The binder covers a mostly β-stranded surface, along with neighbouring loop residues, on a TusA family sulfurtransferase from Vibrio. It is a nanobody whose CDR2 lies across the strands, while CDR3 runs beside the N-terminal one.

Target sequence: MKLKQLDAKSVKCPDLTVVVRRFIFREIASDCVAHVITCEPLSTERISHMVHQLEWELLSQHVENGEYHFLIRKP

Starting nanobody: QVQLVESGGGLVQAGGSLRLSCAASGRTISTYTMGWFRQAPGKERDIVAAILGSTSIKYYADSVKGRFTISRDNAKNTVYLQMNSLKPEDTAVYYCNAQLPPTVYGSGYESWGQGTQVTVSS

Predicted structure:
């Protein structure tokens, strides 16, 4: 299992969920963890909703240093 | 350019402990995502633990949660892996990894150490 990261701090809604979904779909194998970093204020709501709808696993979410951090795993 | 050198590997009995060190040079690692990976013979290289960027956020593989602890000492430019309650299935070459994430516009950065062998006897 590998860790793959995306710095999406430059991405704003409405594009944020599209960019993040595409990254995870295209770059993350089912045995890998995605680490996604955002600054968009609605990130927690939008990313967690997307992850739930796609039946991916949200391992953790955290806000630190003005950044939103998500660890996501594809089952 | 970040150069990584692991140390602290060796042979240990099951139930024992080891502390791995990863000394970094070339750049300070305080903003890098620092990780430990391991590869057993005939297996893929798997993540063990990581510290995410300049944050306090840590990730652990399910197989090592509660037994292993990753830490970073920015003053020494060094990352550690404390391995307790070791099992034979922890036997592998352990690699240190440093990453800066790619953005939507540009590539990231990744560097690996040469690895240190950990062997856990039953």
């Amino acid at each position: 299992m590998k860790l793959k990261q995306l710095d999406a701090k430059s991405v704003k809604c409405p594009d944020l969920t599209v960019v993040v979904r595409r990254f995870i779909f295209r770059e993350i194998a089912s045995d890998c963890v995605a680490h996604v970093i955002t600054c968009e204020p609605l990130s927690t709501e939008r990313i967690s909703h997307m992850v739930h709808q796609l039946e991916w696993e949200l391992l953790s979410q955290h806000v630190e240093n003005g950044e939103y951090h998500f660890l996501i795993r594809k089952p | 350019q970040v150069q990584l050198v692991e140390s602290g590997g060796g042979l240990v009995q099951a139930g024992g402990s080891l502390r791995l060190s990863c000394a970094a040079s070339g750049r300070t690692i305080s903003t890098y995502t620092m990780g430990w990976f391991r590869q057993a013979p005939g297996k893929e290289r798997d993540i063990v633990a990581a510290i995410l960027g300049s944050t306090s956020i840590k990730y652990y593989a399910d197989s090592v949660k509660g037994r292993f602890t990753i830490s970073r000492d920015n003053a020494k430019n060094t990352v550690y892996l404390q391995m307790n309650s070791l099992k034979p299935e922890d036997t592998a070459v352990y690699y240190c990894n440093a990453q800066l994430p790619p953005t939507v516009y540009g590539s990231g950065y990744e560097s690996w150490g040469q690895g240190t062998q950990v062997t856990v006897s039953s």

All structures and binding changes here come from computation, and no measurement confirms them. Residues are numbered sequentially along each chain, not by an antibody scheme. Each round makes replacements in the best design so far, and they carry forward only if the variant is predicted to bind better.

## Round 1

Does the L52G, I57M variant outperform the starting design at binding?

Prediction: No, it underperforms badly.

In CDR2, Leu52 packs against target His35 and Leu71, and Ile57 against target His62 and His69. The variant has no reliable pose. Glycine removes a hydrophobic side chain and methionine adds flexibility, so either could loosen this patch.

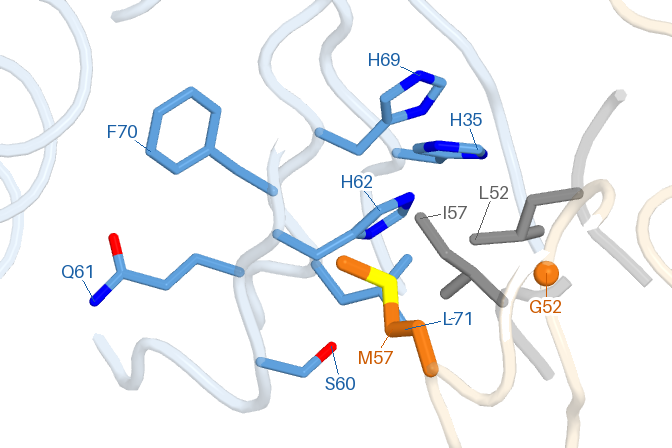
L52G and I57M near target His35, His62, His69 and Leu71, with old side chains gray, new ones orange and target residues blue. In every panel, a dashed line is a polar contact in that particular model; the description keeps to bonds found in a majority of the models.

## Round 2

Will the target be bound less tightly after S56G and Y105F?

Prediction: Yes, far less tightly.

CDR2's Ser56 hydrogen-bonds to target Glu64 through both backbone and side chain, whereas CDR3's Tyr105 only grazes target Ser10. The model cannot place the variant with confidence. Both replacements remove a hydroxyl, and serine's seems the likelier loss because it engages a carboxylate.

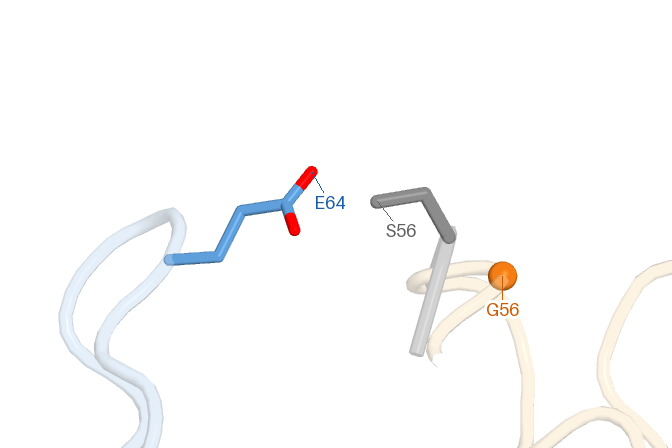
S56G beside target Glu64.

## Round 3

Rate Y59V with Y105Q as positive, negative or null for affinity.

Prediction: Strongly negative, most likely.

The binder's Tyr59, in CDR2, rests on target Val33 and Leu71. No convincing complex emerges after the change. Valine may be too short to reach that hydrophobic surface, though losing the peripheral Tyr105 ring could also matter.

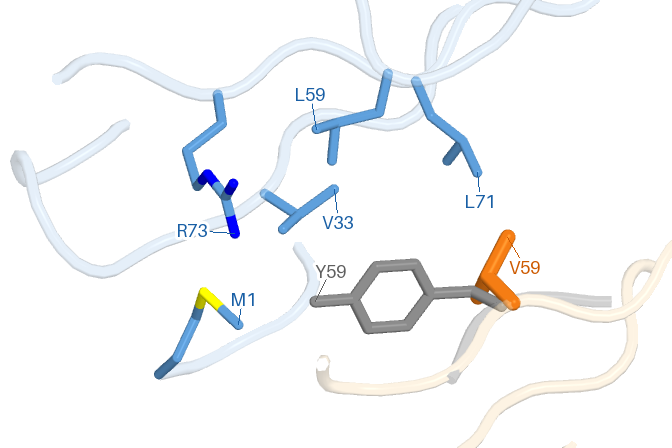
Y59V, laid onto the earlier design's pose, near target Val33, Leu71 and Arg73.

## Round 4

Does T103N outperform the best design so far?

Prediction: No, it underperforms.

CDR3's Thr103 packs against target Asp7, and so does asparagine, leaving the drop unexplained by contacts. Threonine's branched side chain may fit better or steady the loop.

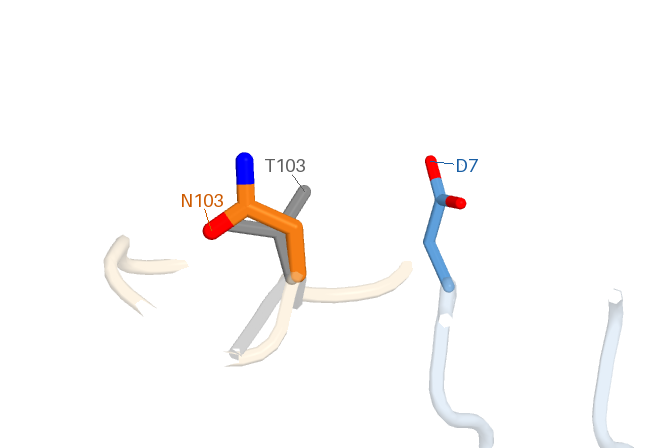
T103N beside target Asp7.

## Round 5

Will binding be weaker after S56D and V104S?

Prediction: Yes, much weaker.

The variant finds no dependable pose. Aspartate puts a negative charge where the binder's Ser56 bonds to the negative target Glu64. In CDR3, serine replaces Val104's hydrophobic contact with target Val11 with a small polar group. Both changes are plausibly costly.

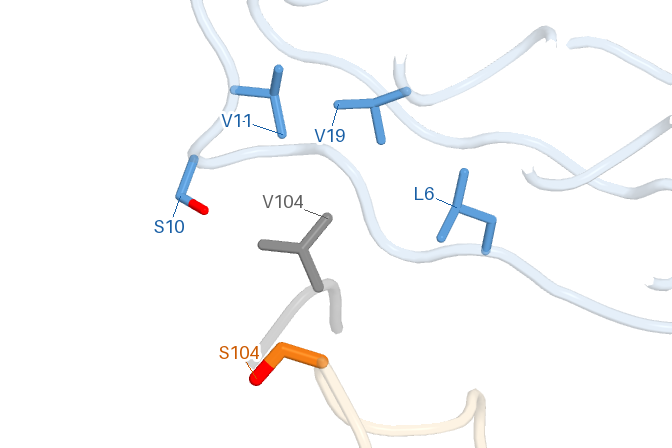
V104S near target Leu6, Ser10, Val11 and Val19.

## Round 6

Is L52F positive, negative or null for affinity?

Prediction: Positive, most likely.

Phe52 keeps leucine's contacts with target His35 and Leu71 and also reaches target Leu3. The broader ring probably covers this patch more fully. Elsewhere, binder Gln99 gains a hydrogen bond to target Gln5, while binder Asp46 comes close to the like-charged target Asp31. L52F is carried forward.

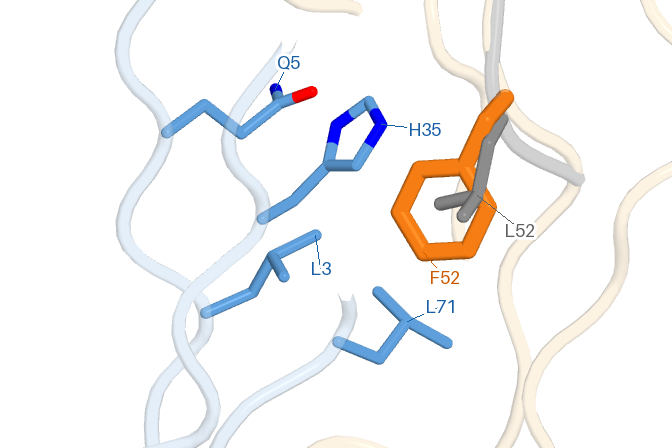
L52F among target Leu3, Gln5, His35 and Leu71.

## Round 7

Does the I57F, P102S variant outperform the best design so far?

Prediction: Yes, it outperforms.

Phe57 extends isoleucine's packing on target His62 and His69 to Ser60, Gln61 and Leu71. In CDR3, Pro102 packs on target Gln5 and pairs with the Asp7 backbone. Serine keeps that pairing and adds hydrogen bonds to the Gln5 backbone, plausibly helped by the amide hydrogen that proline lacks.

Nearby, binder Gln99 switches from target Gln5 to the Leu3 backbone, and binder Pro101 reaches target Leu6. The Asp46 charge clash disappears, as does Tyr59's contact with target Val33. Both replacements are kept, and their contributions cannot be separated.

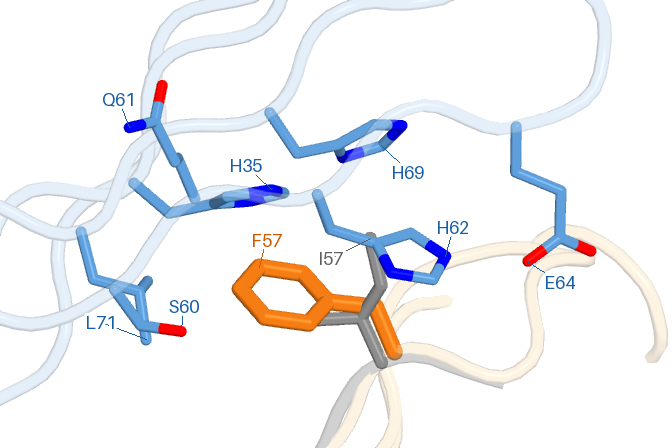
I57F near target Ser60, Gln61, His62, His69 and Leu71.

## Round 8

Will the target be held less tightly after F57H?

Prediction: Yes, far less tightly.

With histidine in place of the binder's Phe57, the pose becomes uncertain. A smaller, more polar ring probably cannot reproduce the packing across target His62, His69 and Leu71, so aromaticity alone appears insufficient.

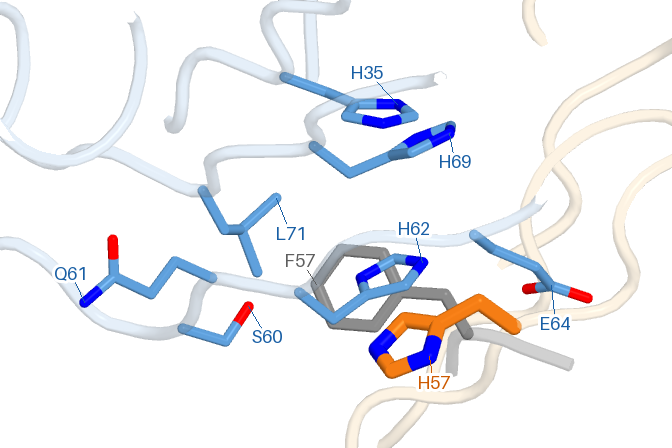
F57H near target His62, His69 and Leu71.

## Round 9

Rate F57W with S102N for affinity: positive, negative or null?

Prediction: Negative, most likely.

Trp57 touches the same target residues as phenylalanine, and Asn102 preserves serine's hydrogen bonds. Binder Asp46 gains packing on target Met1, but binder Thr103 loses its packing on target Asp7. The added bulk at either position may shift the fit, though the contacts do not say which.

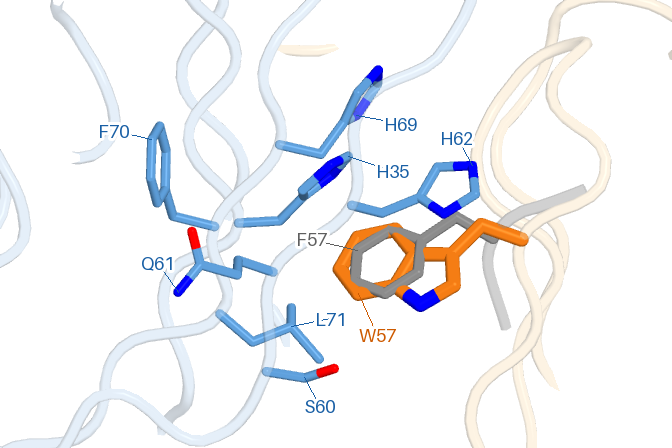
F57W near target Ser60, Gln61, His62, His69 and Leu71.

## Round 10

Does the T33L, L100F variant beat the best design so far at binding?

Prediction: No, it falls far short.

CDR1's Thr33 hydrogen-bonds to target Gln5 and packs against it. Leucine cannot make that bond and settles on target Leu3 and His35 instead. CDR3's Leu100 only brushes Gln5, and phenylalanine makes no lasting contact.

Other contacts vanish too: framework Ile47's backbone bond to target Met1, Phe52's packing on target Leu3, and Pro101's on target Leu6. The bulkier pair seems to disturb the fit along the target's first strand.

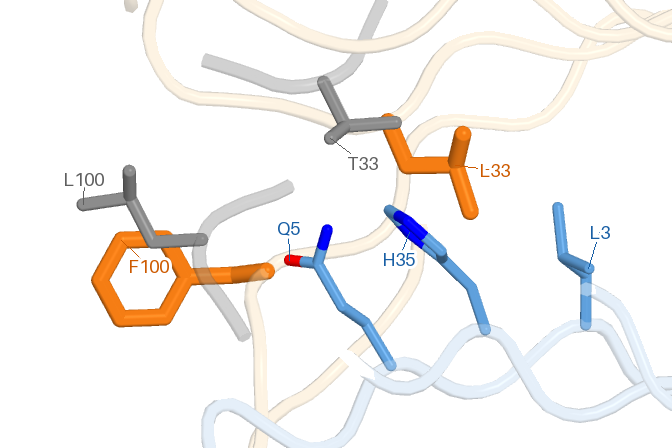
T33L and L100F near target Leu3, Gln5 and His35.

## Round 11

Will binding loosen after T103G?

Prediction: Yes, it loosens.

The binder's Thr103 packs on target Asp7, while glycine only skims Leu6 and Asp7. Since asparagine keeps the contact and also does worse, threonine's particular shape probably matters.

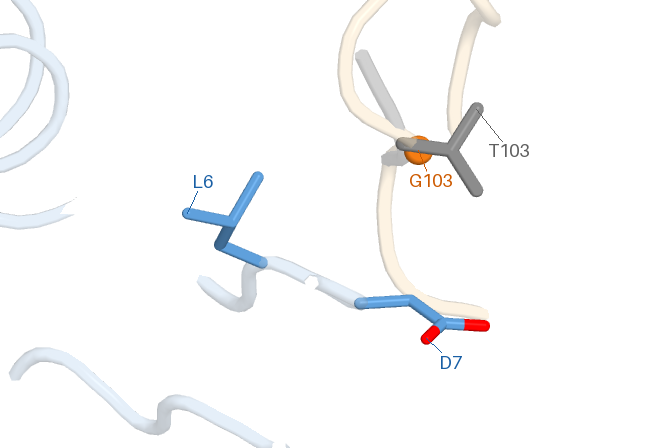
T103G near target Leu6 and Asp7.

## Round 12

Are F57G and S102G together positive, negative or null for affinity?

Prediction: Strongly negative, most likely.

No trustworthy pose remains. Glycine strips away the binder ring that lies on target His62, His69 and Leu71. At binder position 102 it can still make backbone bonds, but may leave CDR3 too flexible to pair well with target Gln5 and Asp7.

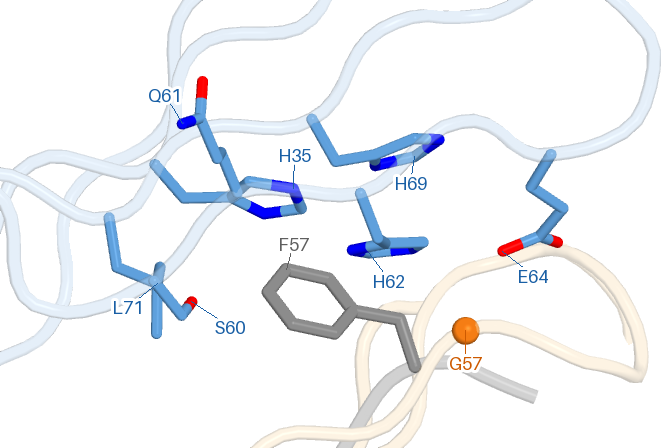
F57G near target Ser60, His62, His69 and Leu71.

## Round 13

Does the Y59I, V104I variant outperform the best design so far?

Prediction: Yes, it outperforms.

Ile59 retains tyrosine's packing on target Leu71, so a ring seems unnecessary there. The binder's Val104 by now only grazes target Asp7, Ser10, Val11 and Val19. The longer isoleucine packs against Val11, perhaps closing a gap. Binder Asp46 also gains packing on target Met1, while Phe57 loses target Gln61. Both replacements carry forward, with neither tested alone.

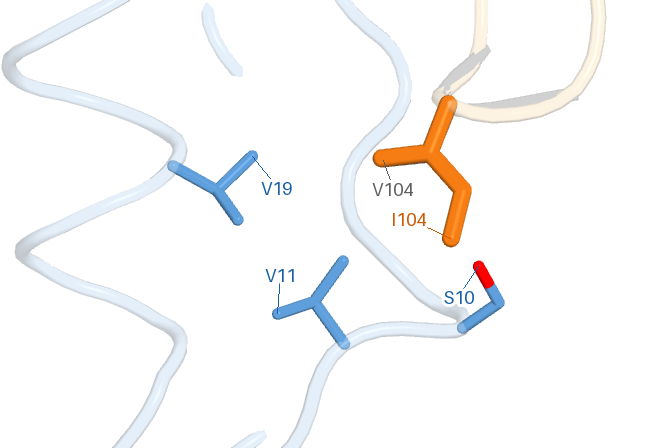
V104I near target Ser10, Val11 and Val19.

## Round 14

Will the target be bound less tightly after S56Y and I104L?

Prediction: Yes, much less tightly.

The variant cannot be placed reliably. Tyrosine holds its hydroxyl much farther out than the binder's Ser56, probably spoiling the bond to target Glu64. Leucine branches differently from Ile104 and may also meet target Val11 less well.

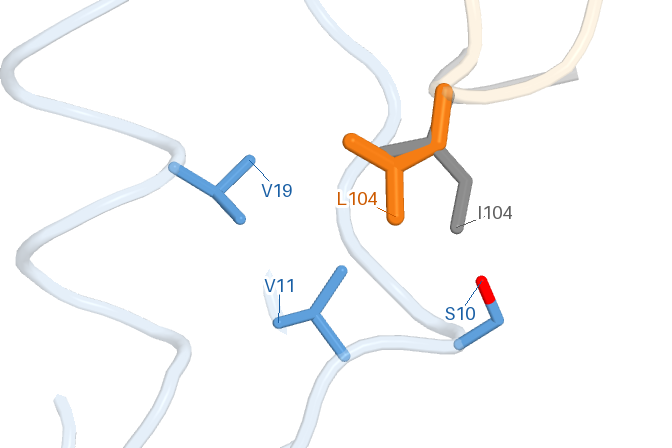
I104L near target Ser10, Val11 and Val19.

## Round 15

Rate S56N with Y105S as positive, negative or null for affinity.

Prediction: Strongly negative, most likely.

Again the pose is in doubt. Asparagine can donate hydrogen bonds, but perhaps not with the geometry that the binder's Ser56 offers target Glu64. Serine at 105 removes a ring that hardly meets target Ser10 but might support CDR3, so the cause stays open.

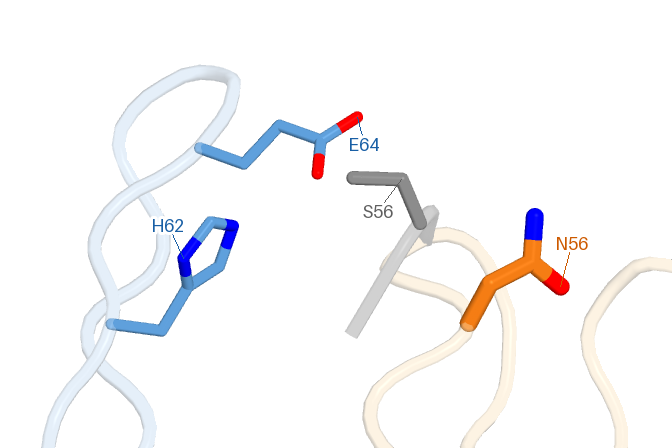
S56N near target His62 and Glu64.

## Round 16

Does the F52L, T55S variant outperform the best design so far?

Prediction: No, it underperforms.

Back at binder position 52, leucine packs only on target His35, giving up Leu3 and Leu71. CDR2's Thr55 packs on target Glu64, whereas serine, a methyl group smaller, just brushes Glu64 and His69. Round 6 suggests that losing the ring accounts for at least part of the drop.

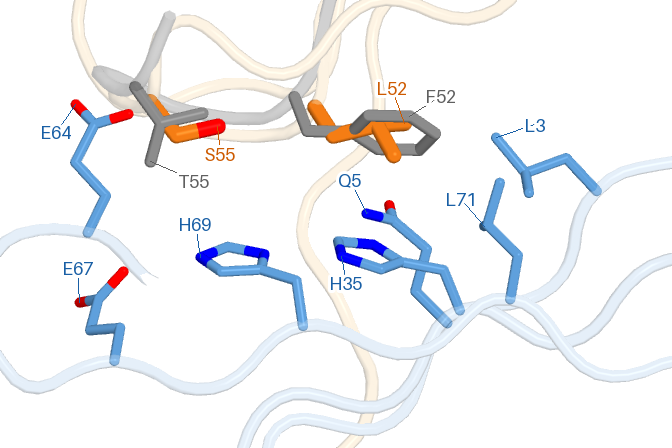
F52L and T55S near target Leu3, His35, Glu64, His69 and Leu71.

## What the predictions favor

The best design overall comes from round 13 and carries L52F, I57F, Y59I, P102S and V104I. It has a confidently modelled interface and is predicted to bind far better than the start.

Final nanobody: QVQLVESGGGLVQAGGSLRLSCAASGRTISTYTMGWFRQAPGKERDIVAAIFGSTSFKIYADSVKGRFTISRDNAKNTVYLQMNSLKPEDTAVYYCNAQLPSTIYGSGYESWGQGTQVTVSS

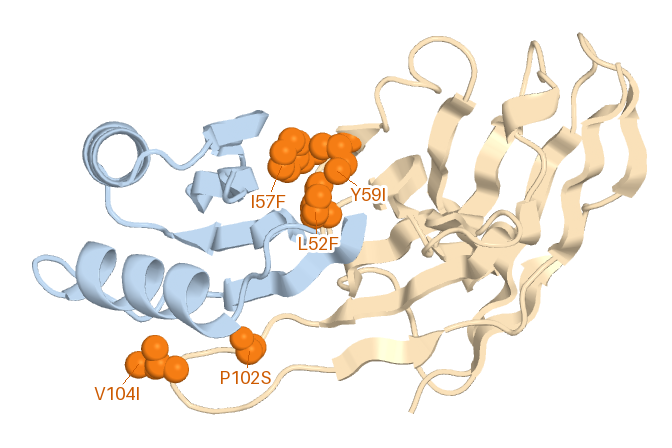
The final complex, with the target pale blue, the binder pale orange and side chains that differ from the start as orange spheres.

The predictions favor hydrophobic CDR2 side chains over the target's strands: Phe52 on target Leu3, His35 and Leu71, Phe57 on target Ser60, His62, His69 and Leu71, and Ile59 on target Leu71. Single replacements support phenylalanine over leucine at 52 and over histidine at 57. Beside this patch, the small Thr55 and Ser56 meet target Glu64. Every variant that replaces Ser56 does far worse in the models, although each carries a second replacement.

Along the target's first strand, the favored design relies on hydrogen bonds: framework Asp46 and Ile47 to target Met1, Gln99 to target Leu3, Thr33 to target Gln5, and Ser102 to the target backbone at Gln5 and Asp7. Pro101 packs along this stretch, threonine is the preferred residue tested at 103 against target Asp7, and the hydrophobic Ile104 covers target Val11.

The predictions argue against glycine at contact positions, a polar ring at 57, and asparagine at 103. On the weaker evidence of paired replacements, they also discourage negative charge facing target Glu64, added bulk at 33 and 100, and tryptophan at 57 with asparagine at 102.